# Tuning a minibinder against a Helicobacter CN hydrolase domain

The target is a CN hydrolase domain-containing protein from Helicobacter.

Target sequence: MTSKRRIYVLQLKRKKTLLDNLHNVLDFVNRCSKKSIICTSDLVLSGFALDDLERVADFSNQAIGEYLKVTQDKTLITSLIEKKDNRYFNSIKVISDGKIIYSQHKVKPFPLVCEADFMSFGSMDEVGFFDIQGIKCAVINCYELRFVEMWQKVRGAEIIFVIAQWDKERKQHFETLSQALALMNQCYVVASDCANMGASKASAIINPFGLVNQDGKKGVIYMEIDLSKVGEMRNFLKVGLED

Starting minibinder: MDLDSDDPEVQKSIRKGMKQLRKVLEKKGVLNISSKDAPDLLPEDKWKKLFKVAYKYAKKNPELKDLTHFEIKILLQELLKTVFEEAEKSGSGN

A model of the two together, with the target as the first chain:
Amino acid sequence: MTSKRRIYVLQLKRKKTLLDNLHNVLDFVNRCSKKSIICTSDLVLSGFALDDLERVADFSNQAIGEYLKVTQDKTLITSLIEKKDNRYFNSIKVISDGKIIYSQHKVKPFPLVCEADFMSFGSMDEVGFFDIQGIKCAVINCYELRFVEMWQKVRGAEIIFVIAQWDKERKQHFETLSQALALMNQCYVVASDCANMGASKASAIINPFGLVNQDGKKGVIYMEIDLSKVGEMRNFLKVGLED
Amino acid sequence: MDLDSDDPEVQKSIRKGMKQLRKVLEKKGVLNISSKDAPDLLPEDKWKKLFKVAYKYAKKNPELKDLTHFEIKILLQELLKTVFEEAEKSGSGN
């Protein structure tokens, strides 16, 4: 199996309307190479618009339809506001080759915007792995990066995606935790944030040795990763993840 | 309203809105910051009360009404730093 993959992190500045944000994401996804893996920031279309959830959730259905069309030969990791059983969730979607292959509700409510007053949350039992082109993957949603039990759930993945809208006042927390996650799991970490004011702008692709590829000034961060480096590190320092 | 705008007029509008919001928060009694409170370590209950009031009245303010929960949170954090600094200079914790 080829060990090399093209990774794109869309560090986008959210625009005023849902439709403009959707067009922006679609434009970038269309330009990404075939068989690439593309990661957006948390709630890239709406942000934390927690007092307009029904309209945003209705728009998410349109957005999913467009995502299915543009991912016929690539993979998109993103999140949207989803309505289910008259409740609203921050829902991660992994969309690959024109199909939703994984969905996950955010489990840990973010207290600083009173998220629990507006949103419902999933359970830890729903957190699992998904396969992209034979690669064992997992995803952590923003605030969940702070939780050891979440790190335990994603242990063993070869790529862990972190999708966020992270506060710039705690930029160092995002950077340190993302790098520590890669080092502790001896895997790639693909961390995505947005480019809006007040966000950390600390999107990065981090390899199993902890080498950070980051540029807070770019709307897109990309590189070719080499998954053989996961096995190299896990066999070099054996902490129970080696094969 | 675009919190990320480099346009001086947009930034002036946001500052105007936040000055007006501060007056409301003071009247509601949710900005009583002691010298023992750190602005980035405000107790969760105190922060939740402050944030809920701030967001409610930001939606009524023409300069702030289009900002998201996250954007209001960022602006409110900046306001708390200012209020804390003022309290330190006056020797007042309230």

All structures and binding effects here are model predictions, and experiments might show something different.

## The loop before helix 3 and the face of helix 2

The first round makes T68->D in the binder loop leading into helix 3. The starting design cannot be placed reliably on the target, so T68 has no contacts to describe. Introduce T68->D and what you get is a predicted improvement in binding.

D68 forms a salt bridge with target R14, and it rests against target F48 while hydrogen bonding to that residue's backbone. A short carboxylate can engage an arginine and a backbone amide together, which probably helps anchor the binder. This design becomes the current lead.

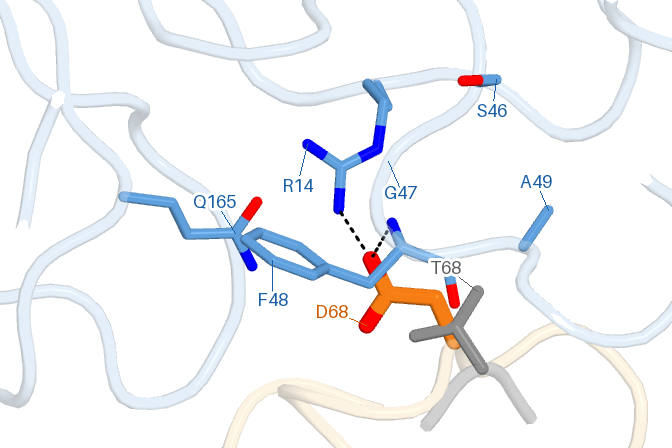
T68->D, with the old side chain in gray, the new one in orange, and target residues including R14, F48 and A49 in blue. These views use one predicted model apiece and draw its polar contacts as dashes; the text counts only contacts that most of the models share.

Next comes F51->S in binder helix 2, where the phenylalanine lies against target V113 and C114. For this variant, the modelled interface binds about as well as before.

The serine only grazes target C114, while binder Y55 gains a hydrogen bond to the backbone of target L112. Either the ring contributes little or the new bond makes up for its absence. The current lead keeps F51.

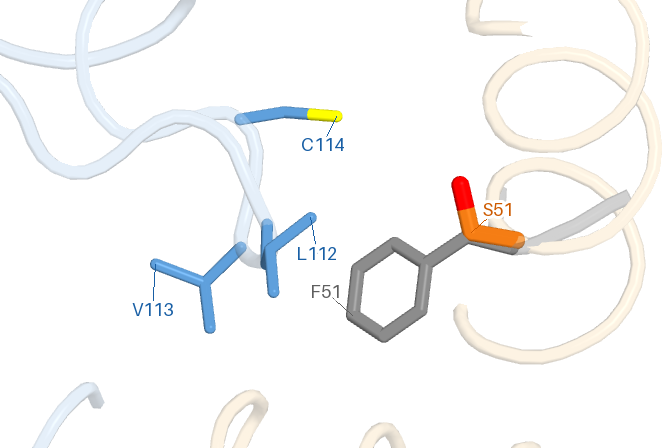
F51->S beside target L112, V113 and C114.

## Helix 3 and its neighbors

K73->Q changes a helix 3 lysine that lies along target F110, L112 and V113 and forms a salt bridge with target D167. The computed binding call is a gain.

Q73 still touches target V113 and now hydrogen bonds to D167. Nearby, binder F70 meets target A199, binder I74 meets target D167, and binder Q77 hydrogen bonds to target R170. Binder E78 also no longer sits close to the like charge of target E169. The neutral amide seems to let the whole helix settle better, outweighing the lost salt bridge. Q73 joins the current lead.

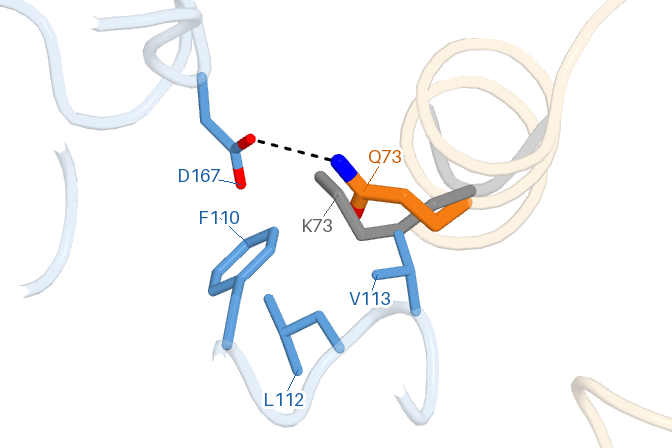
K73->Q among target F110, L112, V113 and D167.

The next round pairs L3->I, in the binder's N-terminal loop, with E71->D in helix 3. L3 just brushes target M197, and E71 makes glancing contact with target R14, N196 and M197. Introduce both and what you get is a decline in predicted binding.

Both new side chains sit against target M197, but binder Q73 loses its hydrogen bond to target D167. That loss may outweigh the added packing, though neither mutation can be singled out as the cause. Both are dropped.

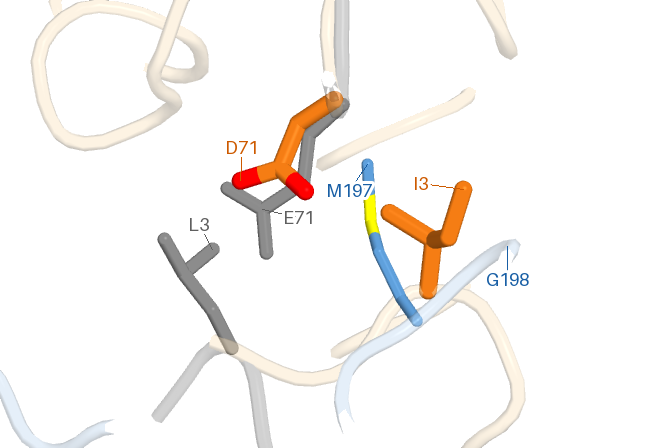
L3->I and E71->D near target M197 and G198, with the old binder overlaid on the new pose.

E71->Q then changes the same binder glutamate by itself, removing the charge from its light contact with target R14, N196 and M197. For this variant, the interface is predicted to bind no differently.

Binder Q71 and L67 both settle against target M197, while binder K65 comes near the like charge of target K16. The packing and the repulsion may cancel, or both may be minor. E71 stays.

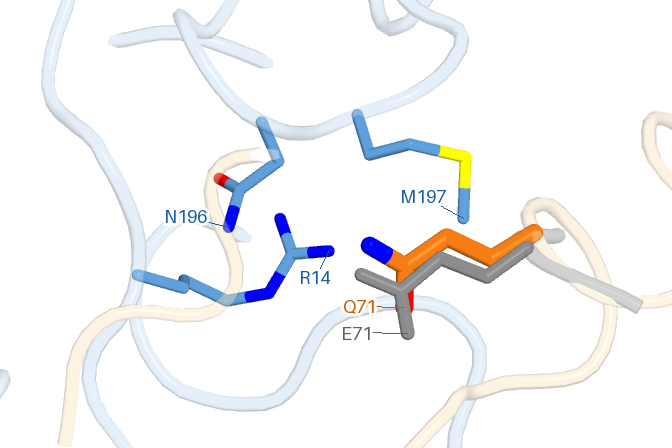
E71->Q with target R14, N196 and M197.

## Where helices 2 and 3 meet the target

K48->R in binder helix 2 arrives together with Q77->I in helix 3. K48 touches target C114 and forms a salt bridge with D117, while Q77 hydrogen bonds to target D167 and R170. The computed binding call for the pair is no change.

R48 keeps the lysine's partners, but I77 only skims target L112, D167 and R170. Binder Q73 loses its bond to target D167, and binder F70 leaves target G198 and A199. Binder E78 again approaches target E169, while binder H69 gains contact with target F118. With so much disturbed, the even outcome could conceal opposing effects. The pair is not kept.

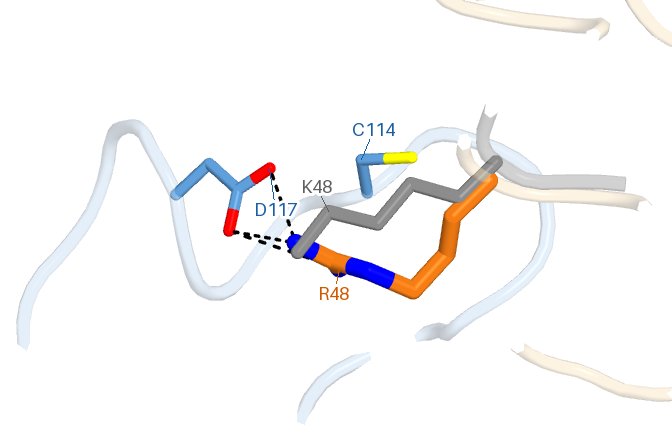
The K48->R mutation of the pair, beside target C114 and D117.

The following round makes K48->R alone, starting again from the lysine that contacts target C114 and D117. Introduce it this way and what you get is an improvement in modelled binding.

The partners are unchanged, so the contacts alone do not explain the gain. Arginine's broad guanidinium group may simply pair better with the aspartate. The comparison also suggests that Q77->I cancelled this benefit, plausibly because isoleucine cannot hydrogen bond to the charged residues around it. R48 is carried forward.

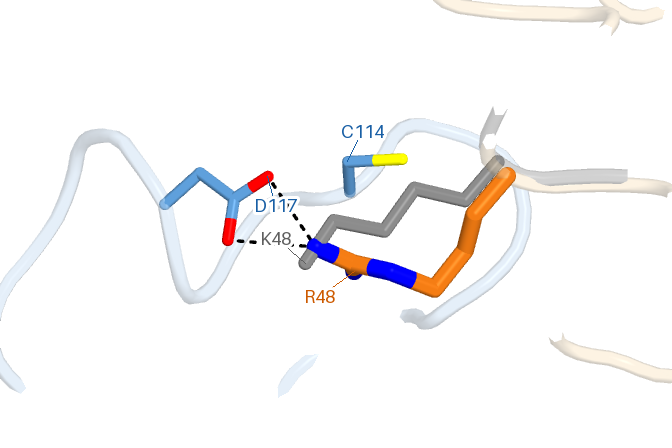
K48->R on its own, with target C114 and D117.

H69->P falls at the start of binder helix 3. The histidine hydrogen bonds to the backbone of target F48 through both its main chain and its side chain, and it touches target L50, D51, V113 and F118. For the proline variant, the interface is predicted to bind better.

P69 nestles against target F48, L50 and V113. Binder F51 reaches target L50, binder K52 leans on target D117, and binder E71 hydrogen bonds to target N196. The histidine's hydrogen bonds disappear, as do the bond from binder D68 to the target F48 backbone and a salt bridge from binder E78 to target K168. Proline is well suited to the first turn of a helix, and here it probably stiffens the backbone while offering a nonpolar ring to a nonpolar patch. P69 enters the current lead.

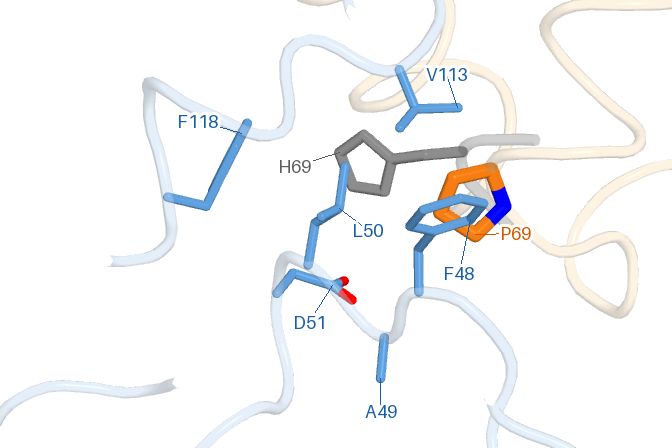
H69->P amid target residues including F48, L50, V113 and F118.

## The N-terminal loop and the contacts around positions 51 and 68

D4->A changes a binder loop residue that has no consistent contact with the target. The predicted binding call is no change.

The alanine finds no partner either, which likely explains why removing the charge matters so little. D4 remains.

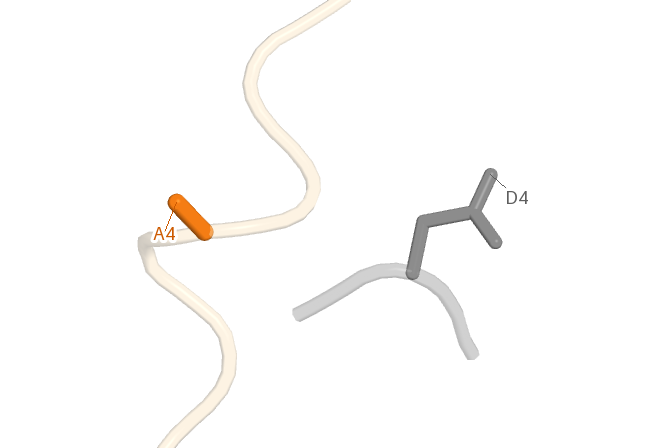
D4->A, with the old binder overlaid on the new pose and no target residue near enough to draw.

L3->I returns, now with D68->L. Binder L3 lightly touches target M197, and D68 holds the salt bridge to target R14. Introduce this pair and what you get is a large decline in predicted binding.

I3 lies against target M197, and L68 against target R14, G47 and A49, with the salt bridge gone. Binder D66 also loses its salt bridge to target K16, and binder F51 and K52 lose their packing against target L50 and D117, respectively. A new salt bridge from binder K59 to target D51 does not compensate. Putting a hydrocarbon where an acid paired with arginine is the likeliest cause, but L3->I is present in both pairs that have lost ground and may share the blame. Neither mutation is kept.

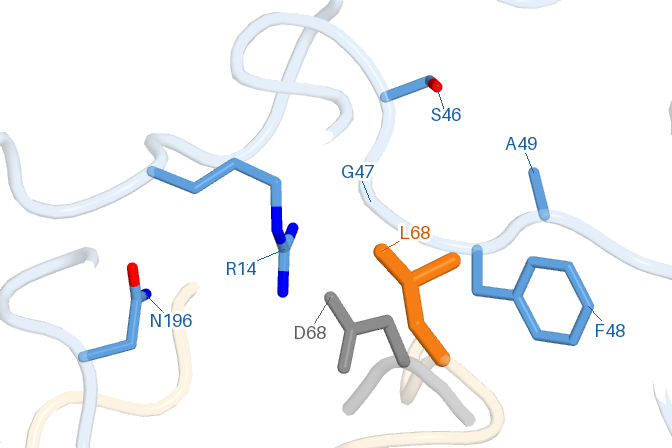
D68->L with target residues including R14, G47, F48 and A49.

F51->Y adds a hydroxyl to the binder ring that now touches target L50, V113 and C114. For this variant, the modelled interface binds worse.

Y51 retains only target V113, and binder K52 loses its packing against target D117. Since serine was tolerated in an earlier lead, polarity alone is an unlikely explanation. A hydroxyl at the tip of a full-sized ring may fit poorly and nudge helix 2 aside. F51 stays.

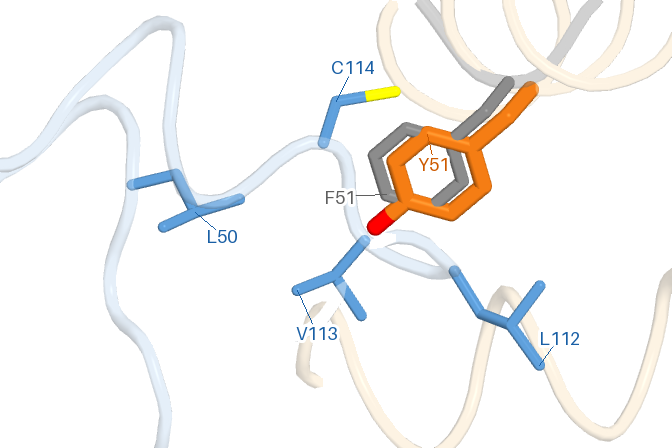
F51->Y beside target L50, L112, V113 and C114.

D2->P alters a binder loop residue that only just reaches target K13. The computed binding call is no change.

P2 makes no lasting target contact. Binder Y55 takes over from F51 against target L50, and binder D68 touches target G47 and regains its bond to the F48 backbone. These shifts apparently add up to little, and the proline is not adopted.

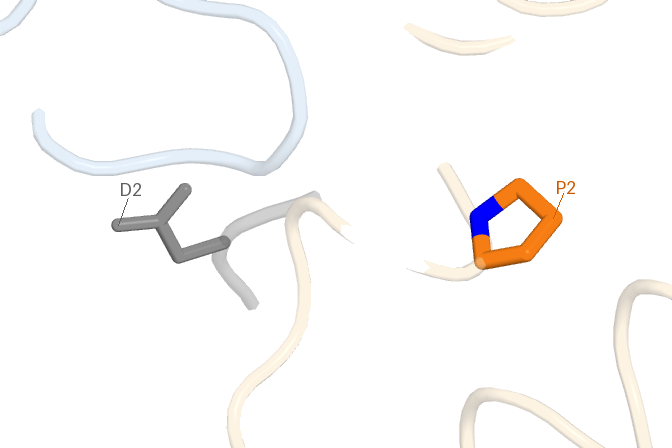
D2->P, with the old binder superimposed on the new pose and no target residue within drawing range.

## Helix 2 and the N-terminal loop

D2->N is next combined with K52->H in binder helix 2. D2 has its faint contact with target K13, while K52 lies against target C114 and D117 and forms a salt bridge with the latter. Introduce the two and what you get is an expected improvement in binding.

N2 merely grazes target K168. H52 keeps the packing on target C114 and D117, hydrogen bonds to D117 and adds contact with F118. Binder D4 now touches target M197 and bonds to the G198 backbone, and binder Y55 bonds to the backbone of target L50. Histidine's ability to meet both an acid and an aromatic ring is an appealing explanation, but neither mutation is tested alone. Both pass into the current lead.

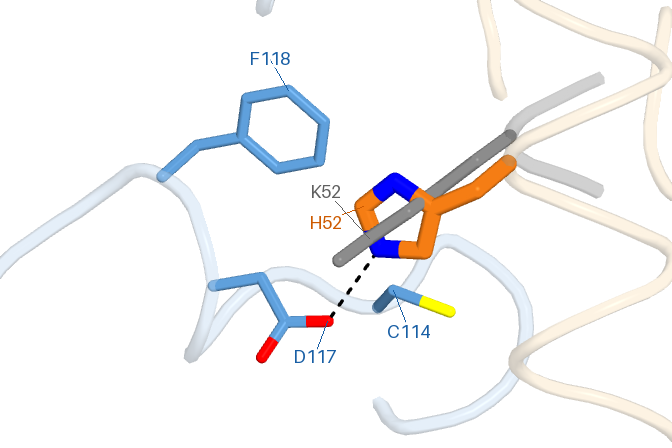
K52->H with target C114, D117 and F118.

S5->V replaces a binder loop serine that has no regular partner on the target. For this variant, the interface is predicted to bind much as before.

V5 does reach target M197. As with E71->Q, extra contact with this methionine brings no evident benefit, perhaps because a flexible terminus gains little from a small nonpolar contact. S5 is retained.

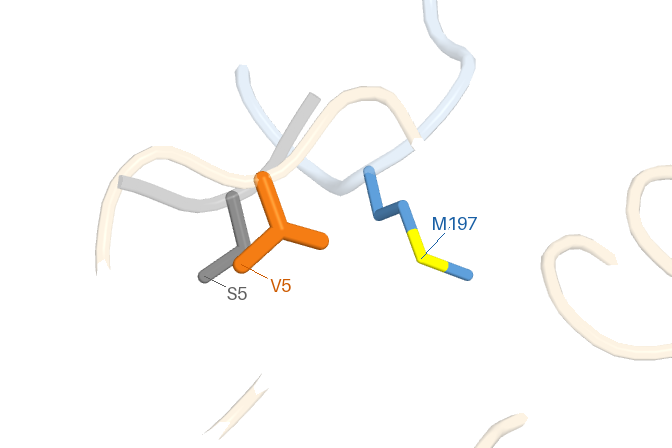
S5->V next to target M197.

F51->Y is tried again, now with H52 as its neighbor and with the binder's phenylalanine resting on target V113 and C114. The predicted binding call is a loss.

This time Y51 keeps both partners. However, binder Y55 loses its hydrogen bonds to the backbone of target L50 and D51, and binder D68 loses contact with target G47. In both settings, tyrosine seems to be accommodated at the expense of other contacts. The current lead keeps F51.

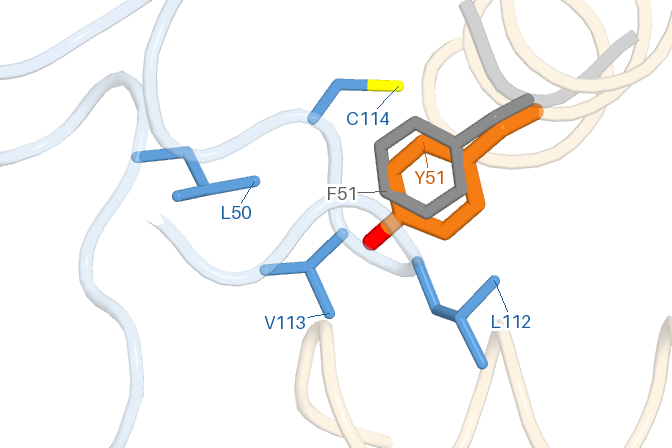
F51->Y shown with target L50, L112, V113 and C114.

## The whole interface

The best design carries D2->N, K48->R, K52->H, T68->D, H69->P and K73->Q. It is predicted to bind far better than the starting design, and its interface is modelled with confidence.

Final sequence: MNLDSDDPEVQKSIRKGMKQLRKVLEKKGVLNISSKDAPDLLPEDKWRKLFHVAYKYAKKNPELKDLDPFEIQILLQELLKTVFEEAEKSGSGN

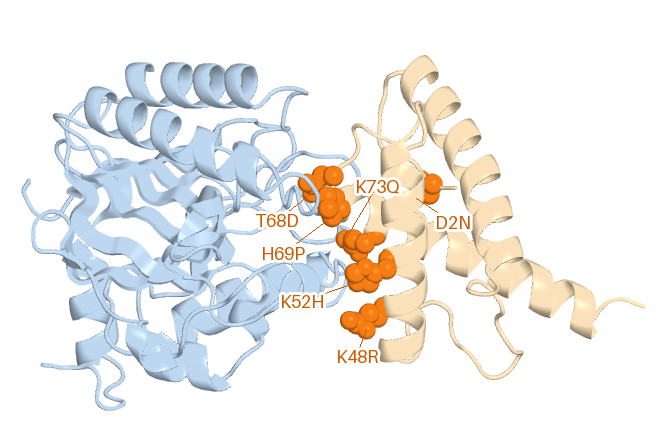
The final complex, with the target in pale blue, the binder in pale orange, and side chains that differ from the start as orange spheres.

The predictions favor an acidic loop leading into a firmly started helix 3. Binder D68 pairs with target R14 and bonds to the backbone of F48 and A49, while binder D66 pairs with target K16. Proline at binder position 69 fits against target F48, L50 and V113, and the binder's aromatic F70 spans the surface from target F48 to W166 and A199. Further along, neutral hydrogen-bonding side chains suit positions 73 and 77, facing target D167 and R170, and binder K81 pairs with target E169.

On helix 2, the predictions favor arginine at position 48 for target D117, and phenylalanine over tyrosine at 51. Histidine at 52, favored together with asparagine at 2, reaches target D117 and F118, while binder Y55 hydrogen bonds to target L50 and D51.

The predictions argue against tyrosine at binder position 51. On the less certain evidence of paired mutations, they also discourage hydrophobic replacements at 68 and 77, and L3->I combined with E71->D. Extra packing against target M197 is not enough by itself to improve predicted binding, so the polar contacts around target R14, D117 and D167 deserve priority.